The target was thioredoxin from Ditylenchus dipsaci.

Target sequence: MVVLEPKDTDEFEKILKNASKSKQMVVVDFFATWCGPCRMMGPKFHKMAEQYAEMIFVKLDVEEHEELVGEYDVKVMPTFVFIKNNDQVEMIEGNNEADLRAALEKHHK

Starting nanobody, numbered sequentially along the chain: QVQLQESGGGLVQPGGSLRLSCAASGTISIYRRAGWYRQAPGKERELVASISSSGYTIYAESVEGRFTISRDNVKNTLYLQMNSLKPEDTAMYYCRDNRTGSWGQGTQVTVSS

All structures and binding outcomes described here came from computational prediction, and none was measured.

## Mutant 1: S52A

The CDR2 replacement S52A ranked lower than the starting design and was dropped. Both serine and alanine only grazed the target's Glu13 and Glu71, but their neighbors lost contacts: binder Ser54 with target Glu67, and binder Tyr56 with target Thr9 and Asp10. The serine hydroxyl may have helped hold the loop in shape against these helical residues.

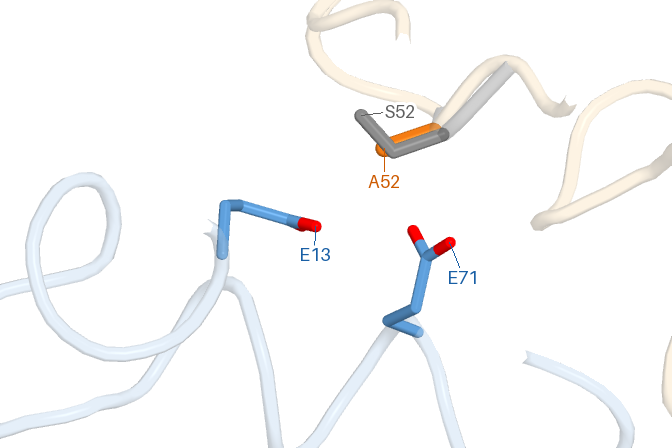
S52A beside target Glu13 and Glu71, with the old side chain in gray, the new one in orange and target residues in blue. Throughout, dashed lines are the polar contacts of just the one model drawn; only those that persist from model to model count as bonds in the text.

## Mutant 2: R32P

R32P, in CDR1, gave a poorer predicted binder than the starting design and was not kept. Arg32 had lain against the target's Asp73 and formed a salt bridge with it, whereas proline rested on target Glu71. Binder Arg33 and Ile58 gained contacts with target Asn86. Proline restricts the backbone and lacks an amide hydrogen, so the cost may have come from loop geometry rather than the missing charge.

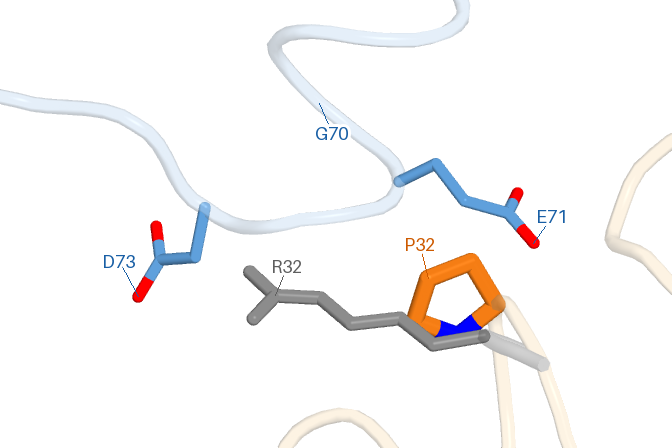
R32P with target Gly70, Glu71 and Asp73.

## Mutant 3: S54N/R96K

S54N/R96K ranked about level with the starting design, which remained the best design so far. In CDR2, asparagine preserved the hydrogen bond from Ser54 to the target's Glu67. In CDR3, lysine preserved the packing and salt bridge of Arg96 with target Asp87. Each replacement offered the same kind of chemistry as before, which probably explains why the pair was tolerated.

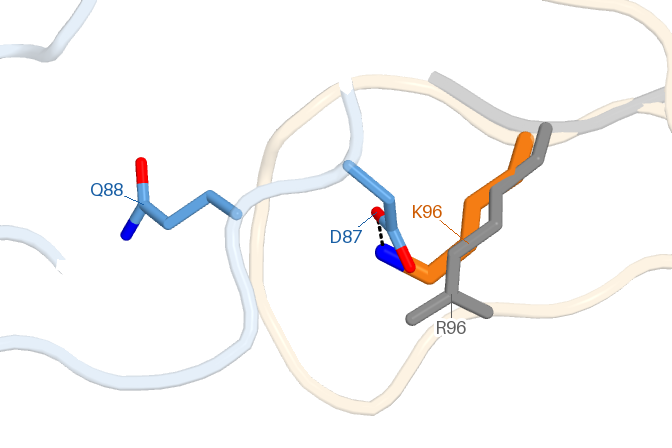
R96K next to target Asp87 and Gln88.

## Mutant 4: R32F/R96S

The calculation strongly disfavored R32F/R96S, and the starting design stayed. The arginines had formed salt bridges from CDR1 to target Asp73 and from CDR3 to target Asp87. Neither phenylalanine nor serine can balance a carboxylate's charge, and the mutant could not be placed reliably on the target. The damage could not be assigned to either replacement alone.

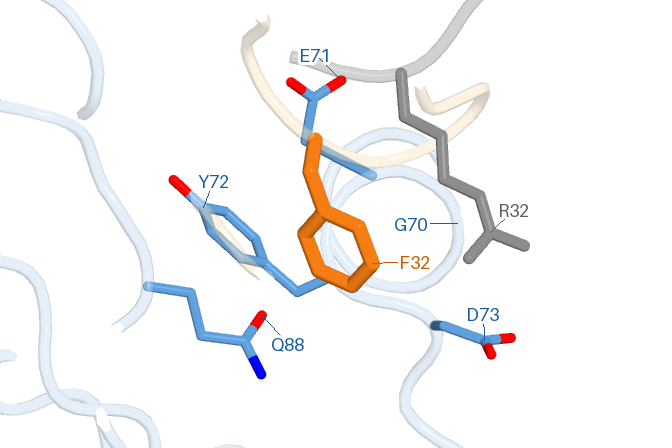
R32F overlaid on the earlier design's pose, with target Gly70, Glu71, Tyr72, Asp73 and Gln88.

## Mutant 5: Y31R/N98S

Y31R/N98S was a better predicted binder than the starting design and became the best design so far. Position 31, in CDR1, had no consistent target contact as tyrosine or arginine. In CDR3, serine gave up the hydrogen bond from Asn98 to the backbone of target Glu71. Elsewhere, binder Leu47 gained packing against target Asn86, and binder Arg33 lost its hydrogen bond to target Tyr72.

These contacts did not readily explain the gain. Extra positive charge near an acidic surface may have helped, but neither replacement was tested separately.

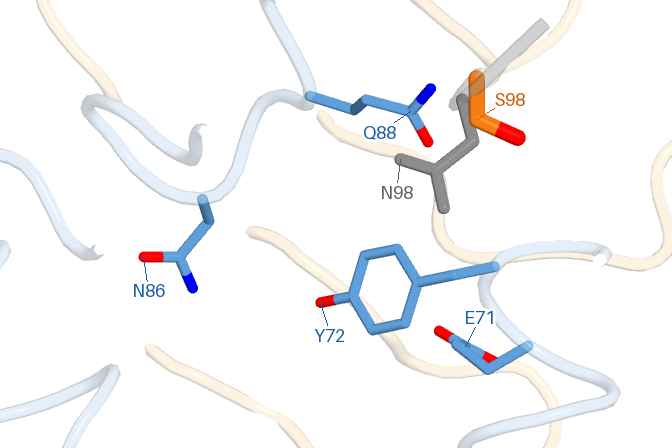
N98S with target Glu71, Tyr72, Asn86 and Gln88.

## Mutant 6: R33K

Made on the Y31R/N98S design, R33K ranked far lower and was discarded. Arg33, in CDR1, had formed salt bridges with the target's Glu13 and Glu71, made a backbone hydrogen bond to Glu71 and leaned on Asn86. With lysine, the prediction found no dependable binding arrangement. Charge alone was apparently insufficient, perhaps because arginine's broad guanidinium group can span carboxylates more easily than lysine's single amine.

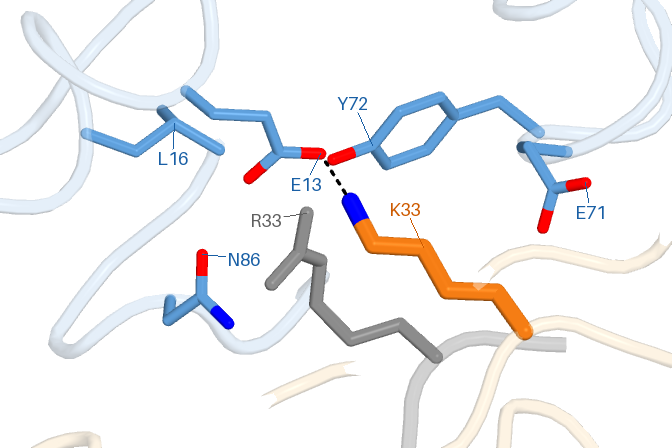
R33K among target Glu13, Leu16, Glu71, Tyr72 and Asn86.

## Mutant 7: S53G/R96W

S53G/R96W made a much poorer predicted binder than the best design so far and was rejected. Ser53, in CDR2, had hydrogen-bonded to target Glu71, and Arg96, in CDR3, had paired with target Asp87. Glycine removed the hydroxyl, while tryptophan put a bulky neutral ring in place of a positive charge. Either or both could explain why the mutant's position on the target was uncertain.

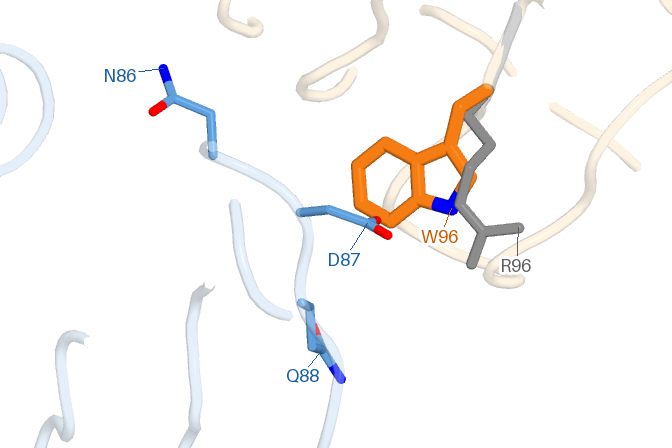
R96W superimposed on the earlier design's pose, near target Asn86, Asp87 and Gln88.

## Mutant 8: R33N/I58H

R33N/I58H was heavily disfavored by the calculation and went no further. No trustworthy complex emerged. Asparagine is short and neutral, so it could not reproduce the salt bridges from Arg33 to target Glu13 and Glu71. Histidine brought a polar ring to CDR2, where Ile58 had packed against target Leu16 and Lys17, although its share of the loss was unknown.

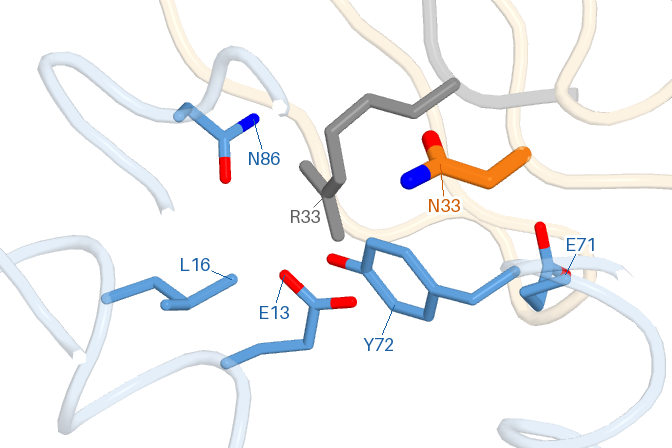
R33N with target Glu13, Leu16, Glu71, Tyr72 and Asn86.

## Mutant 9: I30R/R32H

With I30R/R32H in CDR1, the design ranked higher, and both replacements were carried forward alongside Y31R/N98S. Neither isoleucine nor arginine at position 30 made lasting contact with the target. Arg32 had held a salt bridge to target Asp73 and a hydrogen bond to the backbone of target Gly70, whereas histidine only brushed those residues and Glu71.

The bridge was therefore dispensable in this setting, but the contacts left the improvement unexplained. Moving the positive charge along the loop may have suited its conformation.

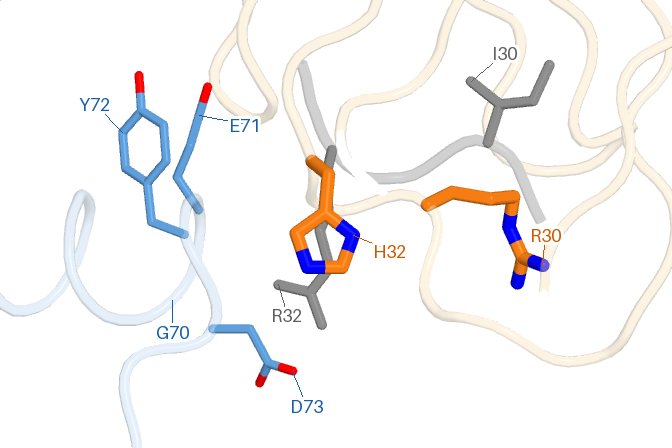
I30R/R32H with target Gly70, Glu71, Tyr72 and Asp73.

## Mutant 10: R99G

The calculation favored R99G, in CDR3, and it joined the best design so far. Arg99 had formed a salt bridge with Asp73 in a target loop, and glycine made no persistent contact in its place. Because this replacement came alone, the gain belonged to it, though no new contact accounted for it. Exposed salt bridges often contribute little, and glycine may have let CDR3 adopt a less strained shape.

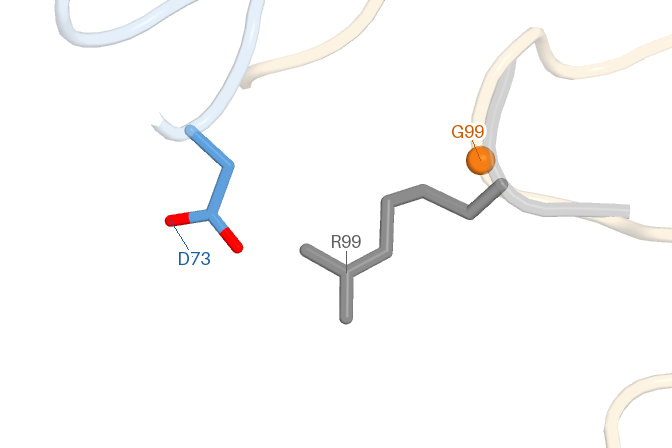
R99G and target Asp73.

## Mutant 11: R33N/I58W

R33N/I58W ranked far below the design that now carried R99G and was dropped. The binder had no well-defined placement on the target. Asparagine again removed the charge that had engaged target Glu13 and Glu71. Tryptophan may have been too large for the spot Ile58 occupied on target Leu16 and Lys17, but losing Arg33 could have been enough by itself.

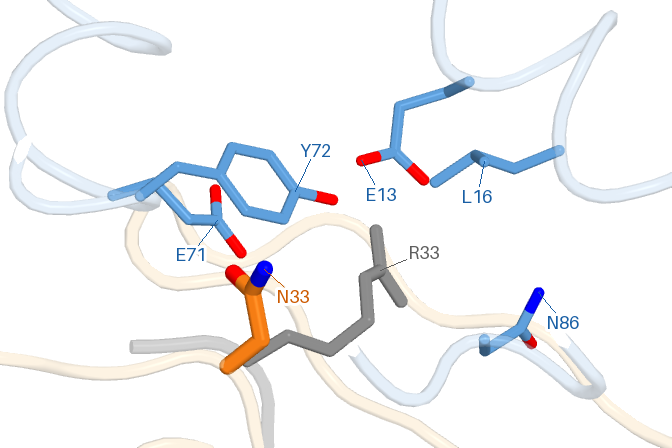
R33N laid over the earlier design's pose, with target Glu13, Leu16, Glu71, Tyr72 and Asn86.

## Mutant 12: R33Y

R33Y produced a far poorer predicted binder, leaving the best design so far unchanged. The prediction did not settle on a reliable complex. Tyrosine is large and can donate a hydrogen bond, but it cannot replace arginine's salt bridges to target Glu13 and Glu71. Size and a flat shape appeared to be no substitute for a charged group between these helical residues.

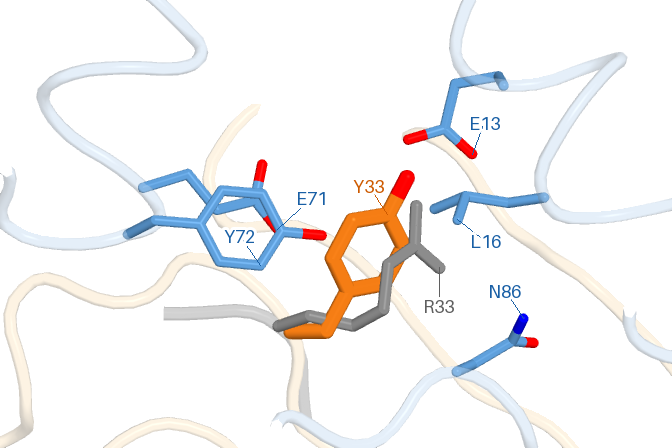
R33Y placed on the earlier design's pose, among target Glu13, Leu16, Glu71, Tyr72 and Asn86.

## Mutant 13: R33K

Tried again on the updated best design so far, R33K ranked much lower and was not kept. This time the contacts could be read. Lysine retained the salt bridge to target Glu13 and hydrogen-bonded to target Asn86. At target Glu71 it packed and kept the backbone hydrogen bond, but lost the salt bridge. Binder Leu47, Ser50 and Tyr56 also lost packing against target Asn85, Asn86 and Thr9, respectively. This suggested that bridging both glutamates helped seat the wider interface.

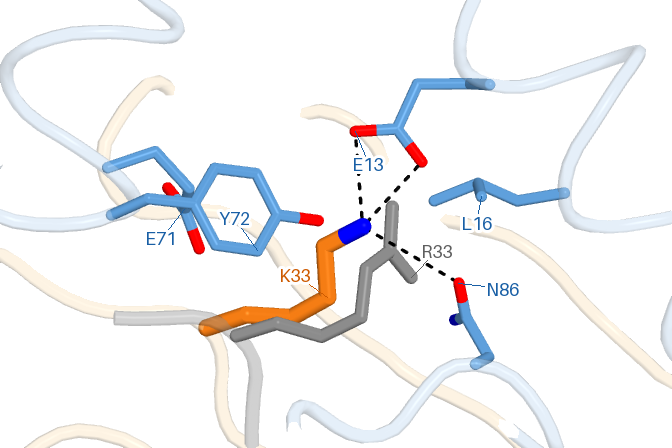
R33K beside target Glu13, Leu16, Glu71, Tyr72 and Asn86.

## Mutant 14: R31L

R31L, in CDR1, was strongly disfavored by the calculation, so arginine stayed. Arg31 had only skimmed target Gly70 and Glu71, and leucine had no regular contact. Farther away, binder Ser50 lost its hydrogen bond and packing with target Asn86, and binder Glu61 stopped packing against target Lys21. Binder Arg33 gained a hydrogen bond to target Tyr72, and binder Ile58 gained packing with target Asn86. Arg31 may have acted through longer-range attraction to the acidic surface, since its direct contacts seemed too slight to explain so large a drop.

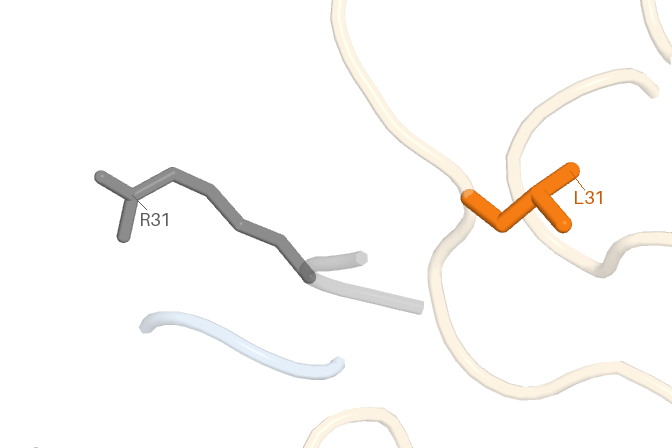
R31L with the old binder laid onto the new pose and no target residue near enough to draw.

## Mutant 15: Y56D/R96K

Y56D/R96K was a much poorer predicted binder than the best design so far and was set aside. Tyr56, in CDR2, had covered target Thr9, Asp10 and Glu13 and hydrogen-bonded to Asp10, while Arg96 had paired with target Asp87. The mutant had no convincing binding position. Aspartate was the likelier cause, since it removed the ring and put a negative charge by an acidic helix. R96K had also been tolerated in mutant 3, though in a different background.

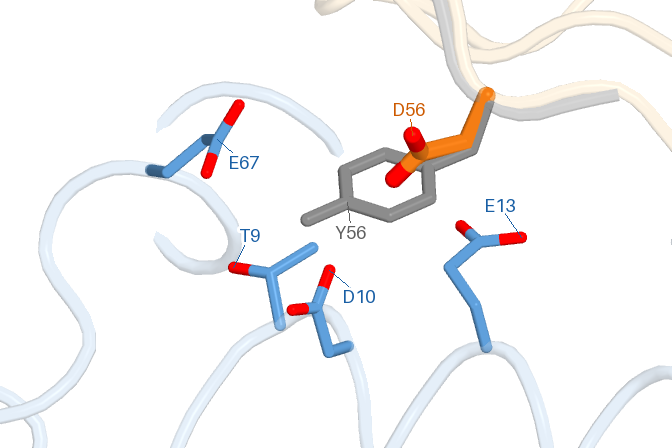
Y56D overlaid on the earlier design's pose, with target Thr9, Asp10, Glu13 and Glu67.

## Mutant 16: S50N

The CDR2 replacement S50N ranked far lower than the best design so far and was rejected. Serine had packed against and hydrogen-bonded to target Asn86. Asparagine still packed there but bonded to that residue's backbone instead. Binder Arg33 and Leu47 lost their packing with Asn86, and binder Glu64 lost its salt bridge to target Lys17. The larger side chain may have pushed apart a closely fitted region.

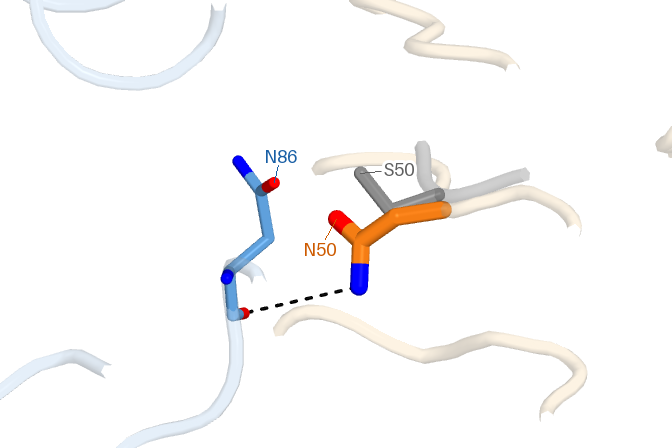
S50N next to target Asn86.

## Mutant 17: S52N/S53K

The calculation heavily disfavored S52N/S53K, in CDR2, and neither replacement was kept. Ser52 had made only glancing contact with target Glu13 and Glu71, while Ser53 had hydrogen-bonded to Glu71. The mutant could not be positioned with confidence. Although lysine might seem suited to an acidic patch, this turn probably had little room for larger side chains. Which replacement mattered more remained unresolved.

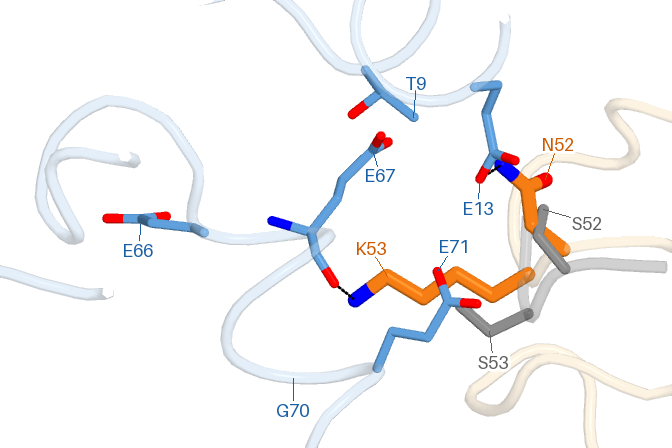
S52N/S53K with target Thr9, Glu13, Glu66, Glu67, Gly70 and Glu71.

## The final design

The best design overall was mutant 10, which carried I30R/Y31R/R32H/N98S/R99G. It ranked far higher than the starting design, and its interface was predicted with confidence.

Final sequence: QVQLQESGGGLVQPGGSLRLSCAASGTISRRHRAGWYRQAPGKERELVASISSSGYTIYAESVEGRFTISRDNVKNTLYLQMNSLKPEDTAMYYCRDSGTGSWGQGTQVTVSS

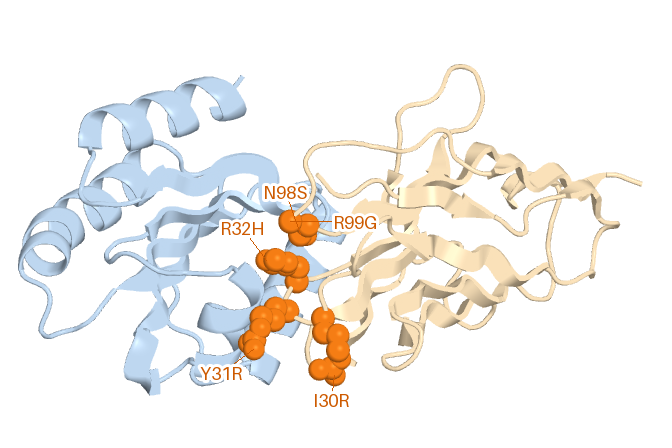
The whole final complex, with the target in pale blue, the binder in pale orange and side chains that differ from the start as orange spheres.

## What the predictions favored

Against this largely acidic site, the predictions most clearly favored arginine at binder position 33, bridging target Glu13 and Glu71. In CDR2 they favored small hydroxyl side chains: Ser50 against target Asn86, Ser53 at target Glu71, and Ser52 apparently supporting the loop. The best design also retained aromatic Tyr56 over target Thr9, Asp10 and Glu13, and aliphatic Ile58 on target Leu16 and Lys17. Positions 53, 56 and 58 were never changed alone, so their requirements were less certain.

Binder position 54 supplied a hydrogen bond to target Glu67 and position 96 a positive charge for target Asp87, roles that asparagine and lysine together filled about as well. In the binder's framework, Tyr37 and Leu47 met the target loop at Asn85 and Asn86, while Glu61 and Glu64 paired with target Lys21 and Lys17. None of these framework positions was varied.

The predicted gains came from CDR1 and CDR3 positions that ended up with little direct contact. There, arginine was strongly favored over leucine at 31, and salt bridges to target Asp73 were expendable. The predictions argued against replacing binder Arg33 even with lysine, putting proline at 32, or enlarging Ser50. They also disfavored every mutant that replaced Ser52 or Ser53, put an acid at 56, or removed the positive charge at 96.